Engineer: The target is the sulfur carrier subunit of bacterial molybdopterin synthase, and the binder is an 84-residue minibinder.

Target sequence: MKIKISVLGSTRTYTDEEEFFIELDHMSTVSDVVQKIVEIKPDLQKVMKYLSISVNNTLVARSHQVADNDEVALFSRPGGG

Starting binder: SEAAILRGLRQIAGAVIIFIEHIASKGLPVTRAKVREMLTFLLNENPDLLRAASRRFGMNKDEIVDELIKNDPELPRVIRRNVQ

This is the structural model for those sequences.
Amino acid sequence: MKIKISVLGSTRTYTDEEEFFIELDHMSTVSDVVQKIVEIKPDLQKVMKYLSISVNNTLVARSHQVADNDEVALFSRPGGG
Amino acid sequence: SEAAILRGLRQIAGAVIIFIEHIASKGLPVTRAKVREMLTFLLNENPDLLRAASRRFGMNKDEIVDELIKNDPELPRVIRRNVQ
């Protein structure tokens, strides 16, 4: 399945691409998406545990299942100290 | 401390601001119900912050959500600009 990734806000400083696609097996979760993203964009590992994550404009937990053509957005809270 | 609690609440409001602006940039509507849903979700994911804020300010979760919508330094203005 094909997933669109959007990197928002200050999180963009940890990647060279703010929008890109990844491919995953069926029956994947947001946790699997995160793992694949870190493989492709290693600098995101530095902040990944602090990120808020949405699927199709709904905030979700990392156990949330993803489907083909979903959009996953990653963003951090501002003012993180 | 109260300063740490206020910083945590501001961080939650900031994440919601980023998300409101993302949805709006697609030309999609953002509702007040959606804003409350986003704030509630992030508070539920931060139970120590929620507990500390509730104890310090004498507020339940819905009252904390109301407080952020009305009195956060930036969120009220973002809501006025983007929320139907």

Where is the site?

Analyst: It spans the target's strands, including L8, S52, S54, E71 and F75, and loop stretches around N57, L59 and R77. The binder meets it with helices 1 and 2. Every structure and outcome here is a computed prediction, with no laboratory measurement behind it. Each variant is compared with the baseline, the best design so far.

Engineer: What does A15->S do in the binder's helix 1?

Analyst: The prediction is essentially unchanged, so the baseline stays. Alanine rests against the target's F75 and R77. Serine keeps only F75, and its hydroxyl finds no partner.

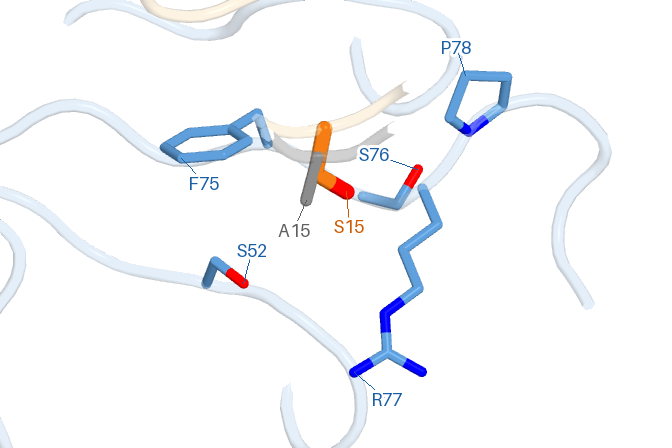
A15->S near target F75 and R77, with the old side chain gray, the new one orange and target residues blue. These views use one predicted model apiece and draw its polar contacts as dashes; the description keeps to bonds found in a majority of the models.

Engineer: And A15->R?

Analyst: It comes out ahead in the prediction and becomes the baseline. Arginine reaches farther than alanine, hydrogen bonding to the target's S52 and Y50 backbone and lying against S76. Those bonds probably outweigh its closeness to the target's positively charged R77 and the loss of binder Q11's bond to the target's G79 backbone.

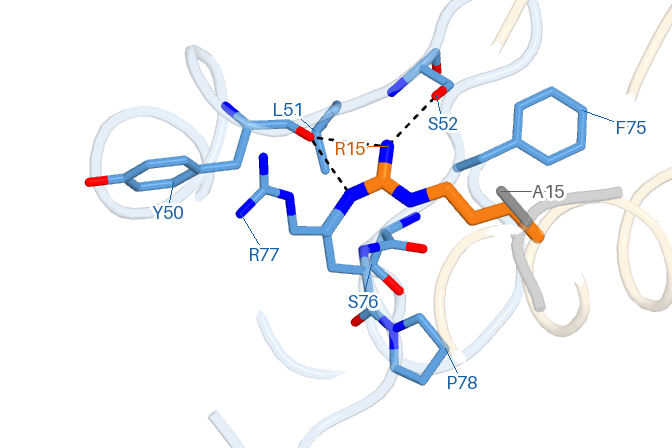
A15->R with target Y50, S52, S76 and R77.

Engineer: How about Q11->D + E45->H, one in each helix?

Analyst: The pair is predicted to stabilize the complex, and both carry forward. Q11 only grazes the target's R77 and G81, whereas aspartate forms a salt bridge with R77. Position 45 goes from brushing target V60 to having no steady contact. The charge pairing is a plausible cause, but neither mutation is tested alone.

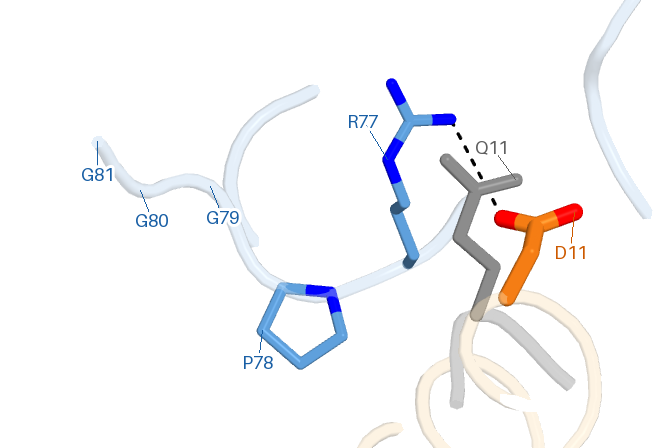
Q11->D beside target R77 through G81.

Engineer: What about F19->W + I23->L in helix 1?

Analyst: This variant falls far behind in the prediction. F19 nestles among the target's S54, N57, T58, L59 and F75. Tryptophan keeps F75 and bonds to the N57 backbone, while binder K34 loses its own bond there. L23 touches N57 as isoleucine does. The larger ring may fit poorly, though the mutations' effects can't be separated.

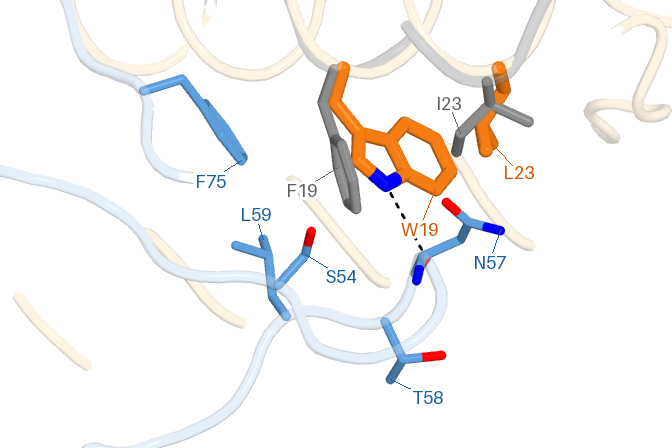
F19->W + I23->L with target S54, N57, L59 and F75.

Engineer: And D11->Q + H22->N, also in helix 1?

Analyst: They are predicted to destabilize the complex severely, and no reliable bound arrangement emerges. In the baseline, D11 pairs with the target's R77, while H22 lies against L8 and hydrogen bonds to E71. Earlier designs dock with Q11, which casts suspicion on losing the histidine without proving it.

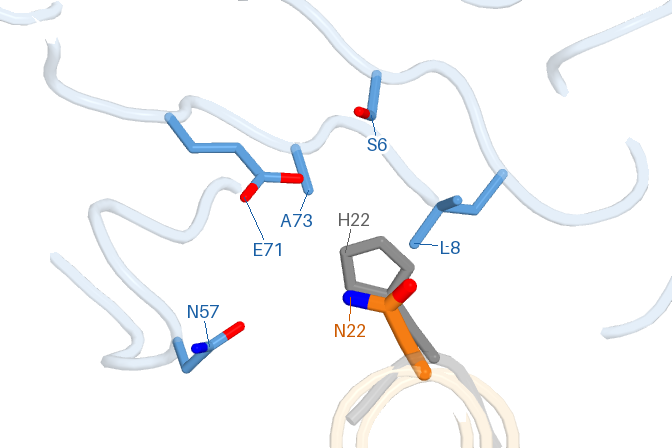
H22->N near target L8 and E71.

Engineer: What happens with F19->L?

Analyst: It comes out far ahead in the prediction, giving a new baseline. Leucine keeps phenylalanine's contacts with the target's S54, N57, L59 and F75, dropping T58. No added contact explains the gain. Perhaps a smaller, still hydrophobic side chain lets the helix settle more comfortably.

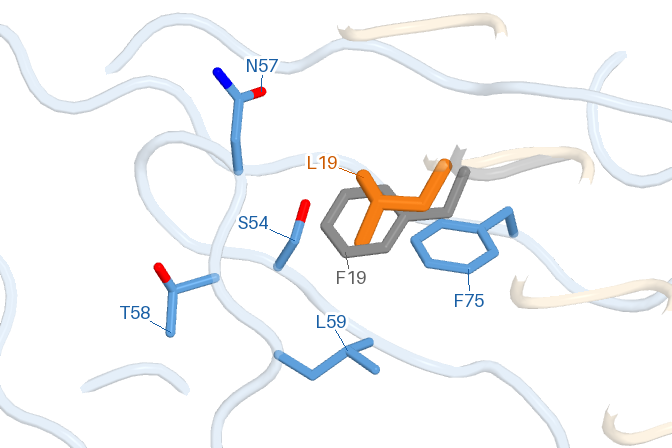
F19->L among target S54, N57, T58, L59 and F75.

Engineer: And L19->T?

Analyst: That is predicted to destabilize the complex greatly, so leucine stays. Threonine loses the target's S54 and L59 and only skims N57 and F75. It is probably too short and polar to fill the space leucine occupies.

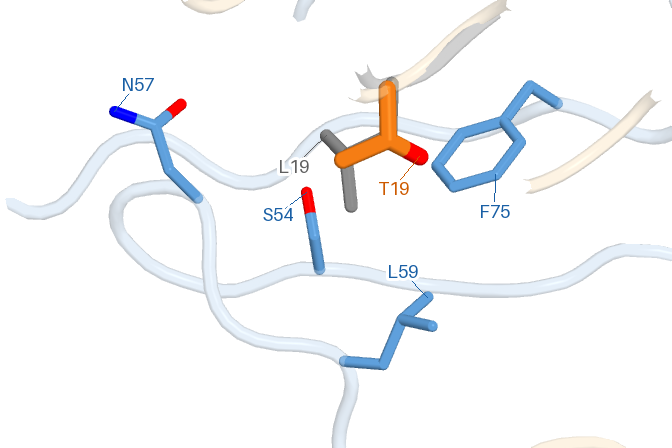
L19->T with target S54, N57, L59 and F75.

Engineer: In helix 2, what does F41->L do?

Analyst: It comes out behind in the prediction. Phenylalanine covers the target's L59 and V60, while leucine hardly reaches L59. This hydrophobic patch seems to need the ring's breadth, so a swap that suits position 19 doesn't transfer here.

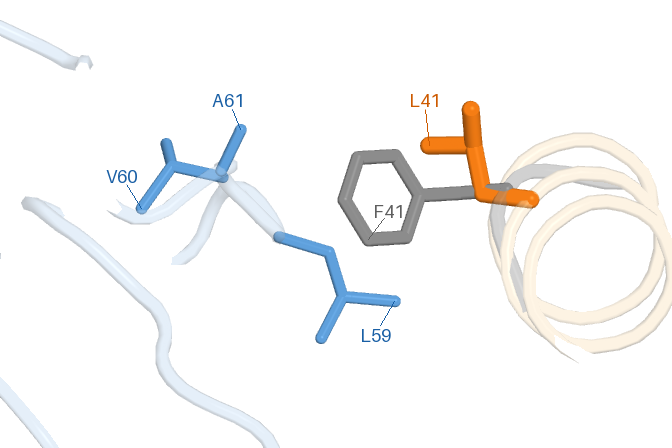
F41->L beside target L59, V60 and A61.

Engineer: What about K34->E in the same helix?

Analyst: The prediction puts it far behind. Lysine hydrogen bonds to the target's T58 and N57 backbone, but glutamate holds no lasting contact, probably because it cannot donate those bonds. Binder K26 also loses its bond to N57, and L19 leaves target S54. A new bond from binder R10's backbone to target R77 doesn't compensate.

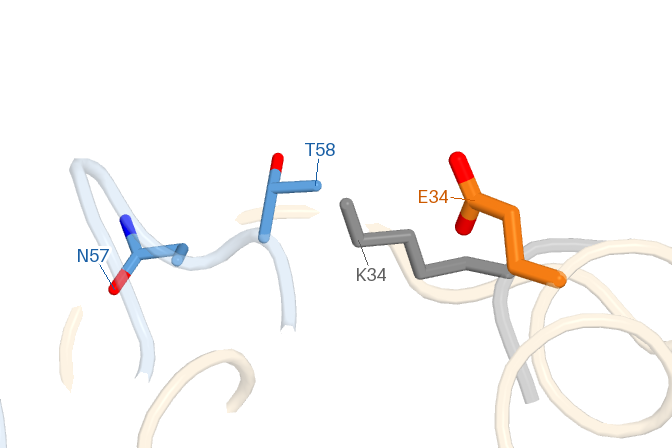
K34->E near target N57 and T58.

Engineer: Back in helix 1, I23->Y?

Analyst: It is predicted to destabilize the complex. Isoleucine simply rests on the target's N57. Tyrosine also lies against N56 and bonds to its backbone and to E71. However, binder K26 and K34 lose their bonds to N57, and K26 sits near the target's like-charged K4. The ring's new contacts apparently cost more valuable ones.

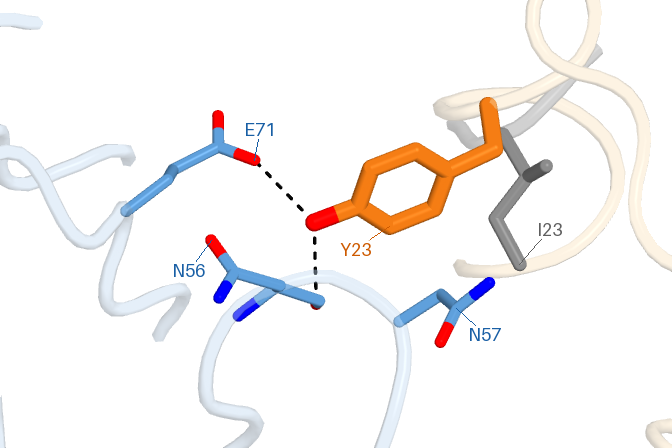
I23->Y with target N56, N57 and E71.

Engineer: How does F41->Q fare?

Analyst: It lands behind the baseline in the prediction. Glutamine touches the target's L59 and bonds to its backbone, but gives up V60. As with leucine, reduced coverage of this nonpolar patch is the likely cost.

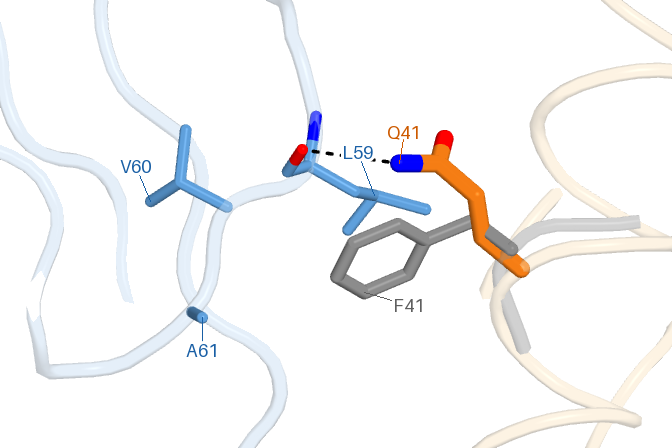
F41->Q beside target L59, V60 and A61.

Engineer: And R15->T + I18->T in helix 1?

Analyst: A large destabilization of the complex is predicted. T15 loses arginine's bonds to the target's Y50 and S52, making only glancing contact with S52 and F75. T18 keeps isoleucine's contacts with L8 and F75 but loses P78. Both positions give up something, so either could contribute.

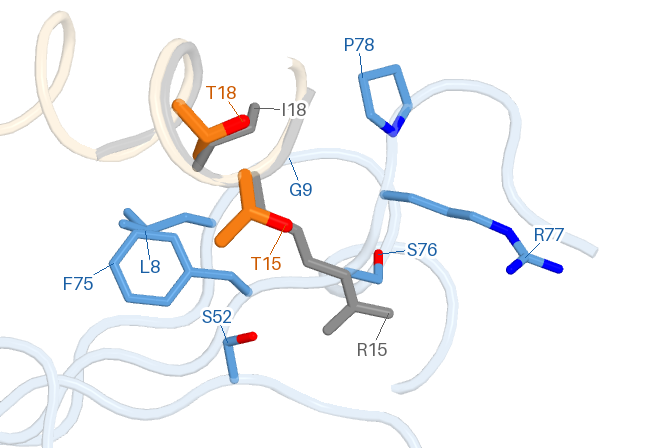
R15->T + I18->T with target L8, S52, F75 and P78.

Engineer: What about L19->T + I23->K?

Analyst: This pair comes out far behind in the prediction, with no dependable docking. It replaces the leucine lying against the target's L59 and F75 and the isoleucine on N57. Since L19->T is very costly alone, lysine's share is unclear, but it offers no rescue.

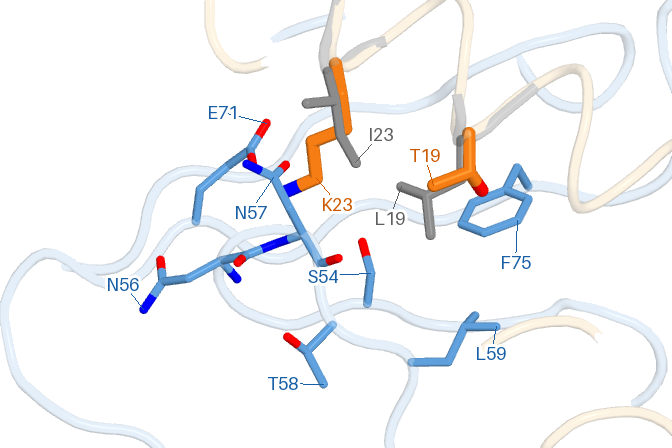
L19->T + I23->K laid onto the baseline's pose, near target N57, L59 and F75.

Engineer: What does I18->M do?

Analyst: It comes out about level in the prediction, and isoleucine is retained. Methionine preserves contact with the target's L8, F75 and P78 and adds G9, while binder I17 also meets P78. Either hydrophobic side chain seems adequate, with no evident reward for extra reach.

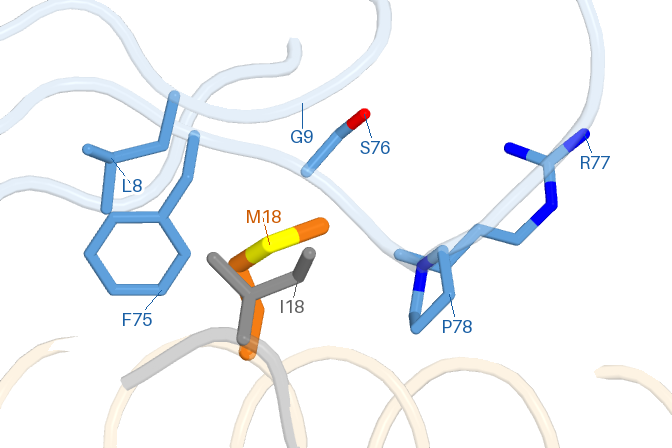
I18->M among target L8, G9, F75 and P78.

Engineer: And G14->D + R15->Y in helix 1?

Analyst: Together they are predicted to destabilize the complex sharply. G14 brushes the target's R77 and P78, while aspartate brushes only P78 and forms no salt bridge. Tyrosine keeps arginine's bond to the Y50 backbone, trades the S52 bond for one to the R77 backbone, and lies against S52, F75, S76 and R77. These contacts don't explain so large a drop, and neither mutation is isolated.

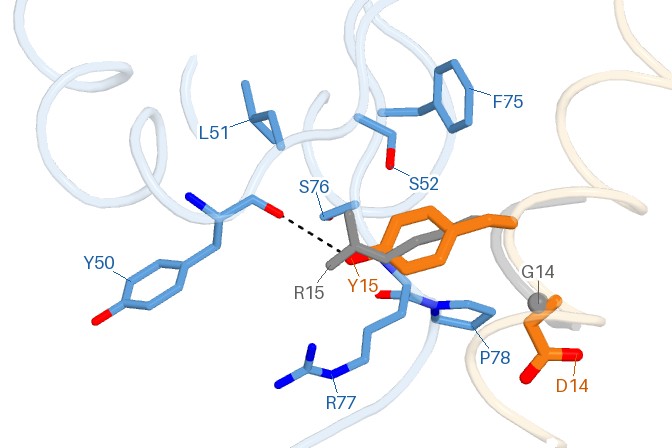
G14->D + R15->Y with target Y50, S52, F75 and R77.

Engineer: How about R15->V?

Analyst: Valine comes out behind in the prediction. It touches the target's F75 but loses S76 and the bonds to Y50 and S52, while binder I18 slips off target P78. This supports the idea that arginine's length and hydrogen bond donors matter here.

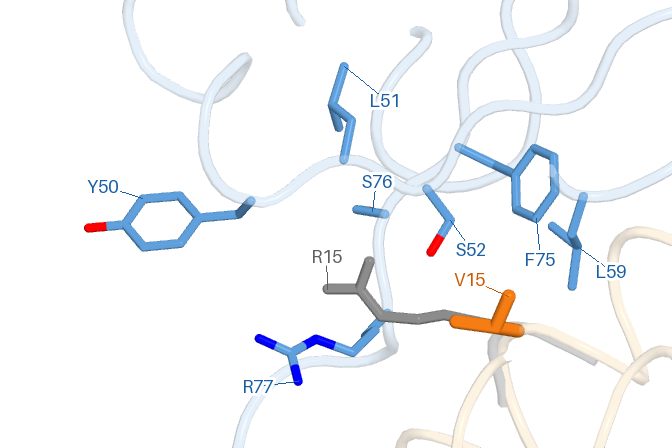
R15->V with target Y50, S52, F75 and S76.

Engineer: And D11->E + L42->N, one in each helix?

Analyst: The variant trails far behind in the prediction. Despite keeping the charge, E11 loses the salt bridge and merely grazes the target's R77. L42 sits against target L59, whereas polar asparagine only skims L59 and S52. Binder R15 also loses contact with target F75. Poorer charge geometry, lost hydrophobic contact or both could be responsible.

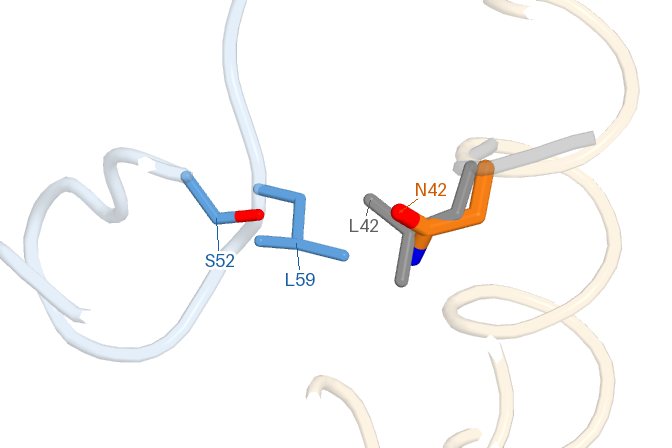
L42->N near target S52 and L59.

Engineer: Which design is best overall?

Analyst: The one carrying Q11->D + A15->R + F19->L + E45->H. It comes out far ahead of the start in the prediction, with a confidently modelled interface, though whether it really binds is unknown.

Final binder: SEAAILRGLRDIAGRVIILIEHIASKGLPVTRAKVREMLTFLLNHNPDLLRAASRRFGMNKDEIVDELIKNDPELPRVIRRNVQ

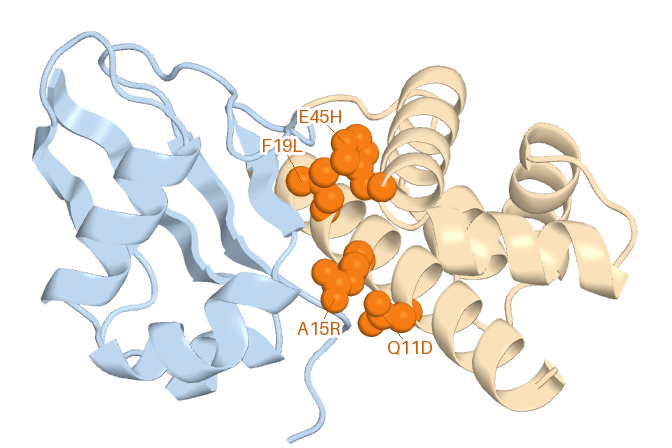
The final complex, with the target pale blue, the binder pale orange and side chains that differ from the start as orange spheres.

Engineer: So what does this target want from a binder?

Analyst: The predictions favor a well-fitted hydrophobic center with polar anchors around it. On the binder, that means leucine at 19 against the target's L59 and F75, isoleucine or methionine at 18 over L8, F75 and P78, and phenylalanine at 41 covering L59 and V60. Binder M38 and L42 also rest on L59, though neither is tested alone.

Around that center, they favor binder R15 reaching the target's Y50 backbone and S52, and binder K34 bonding to N57 and T58. The best design also pairs binder D11 with target R77, and binder H22 and K26 with target E71, although their individual contributions are less certain.

They disfavor threonine at binder position 19, leucine or glutamine at 41, short side chains at 15, glutamate at 34, and a bulky tyrosine at 23 that disturbs the lysines' bonds to the target's N57.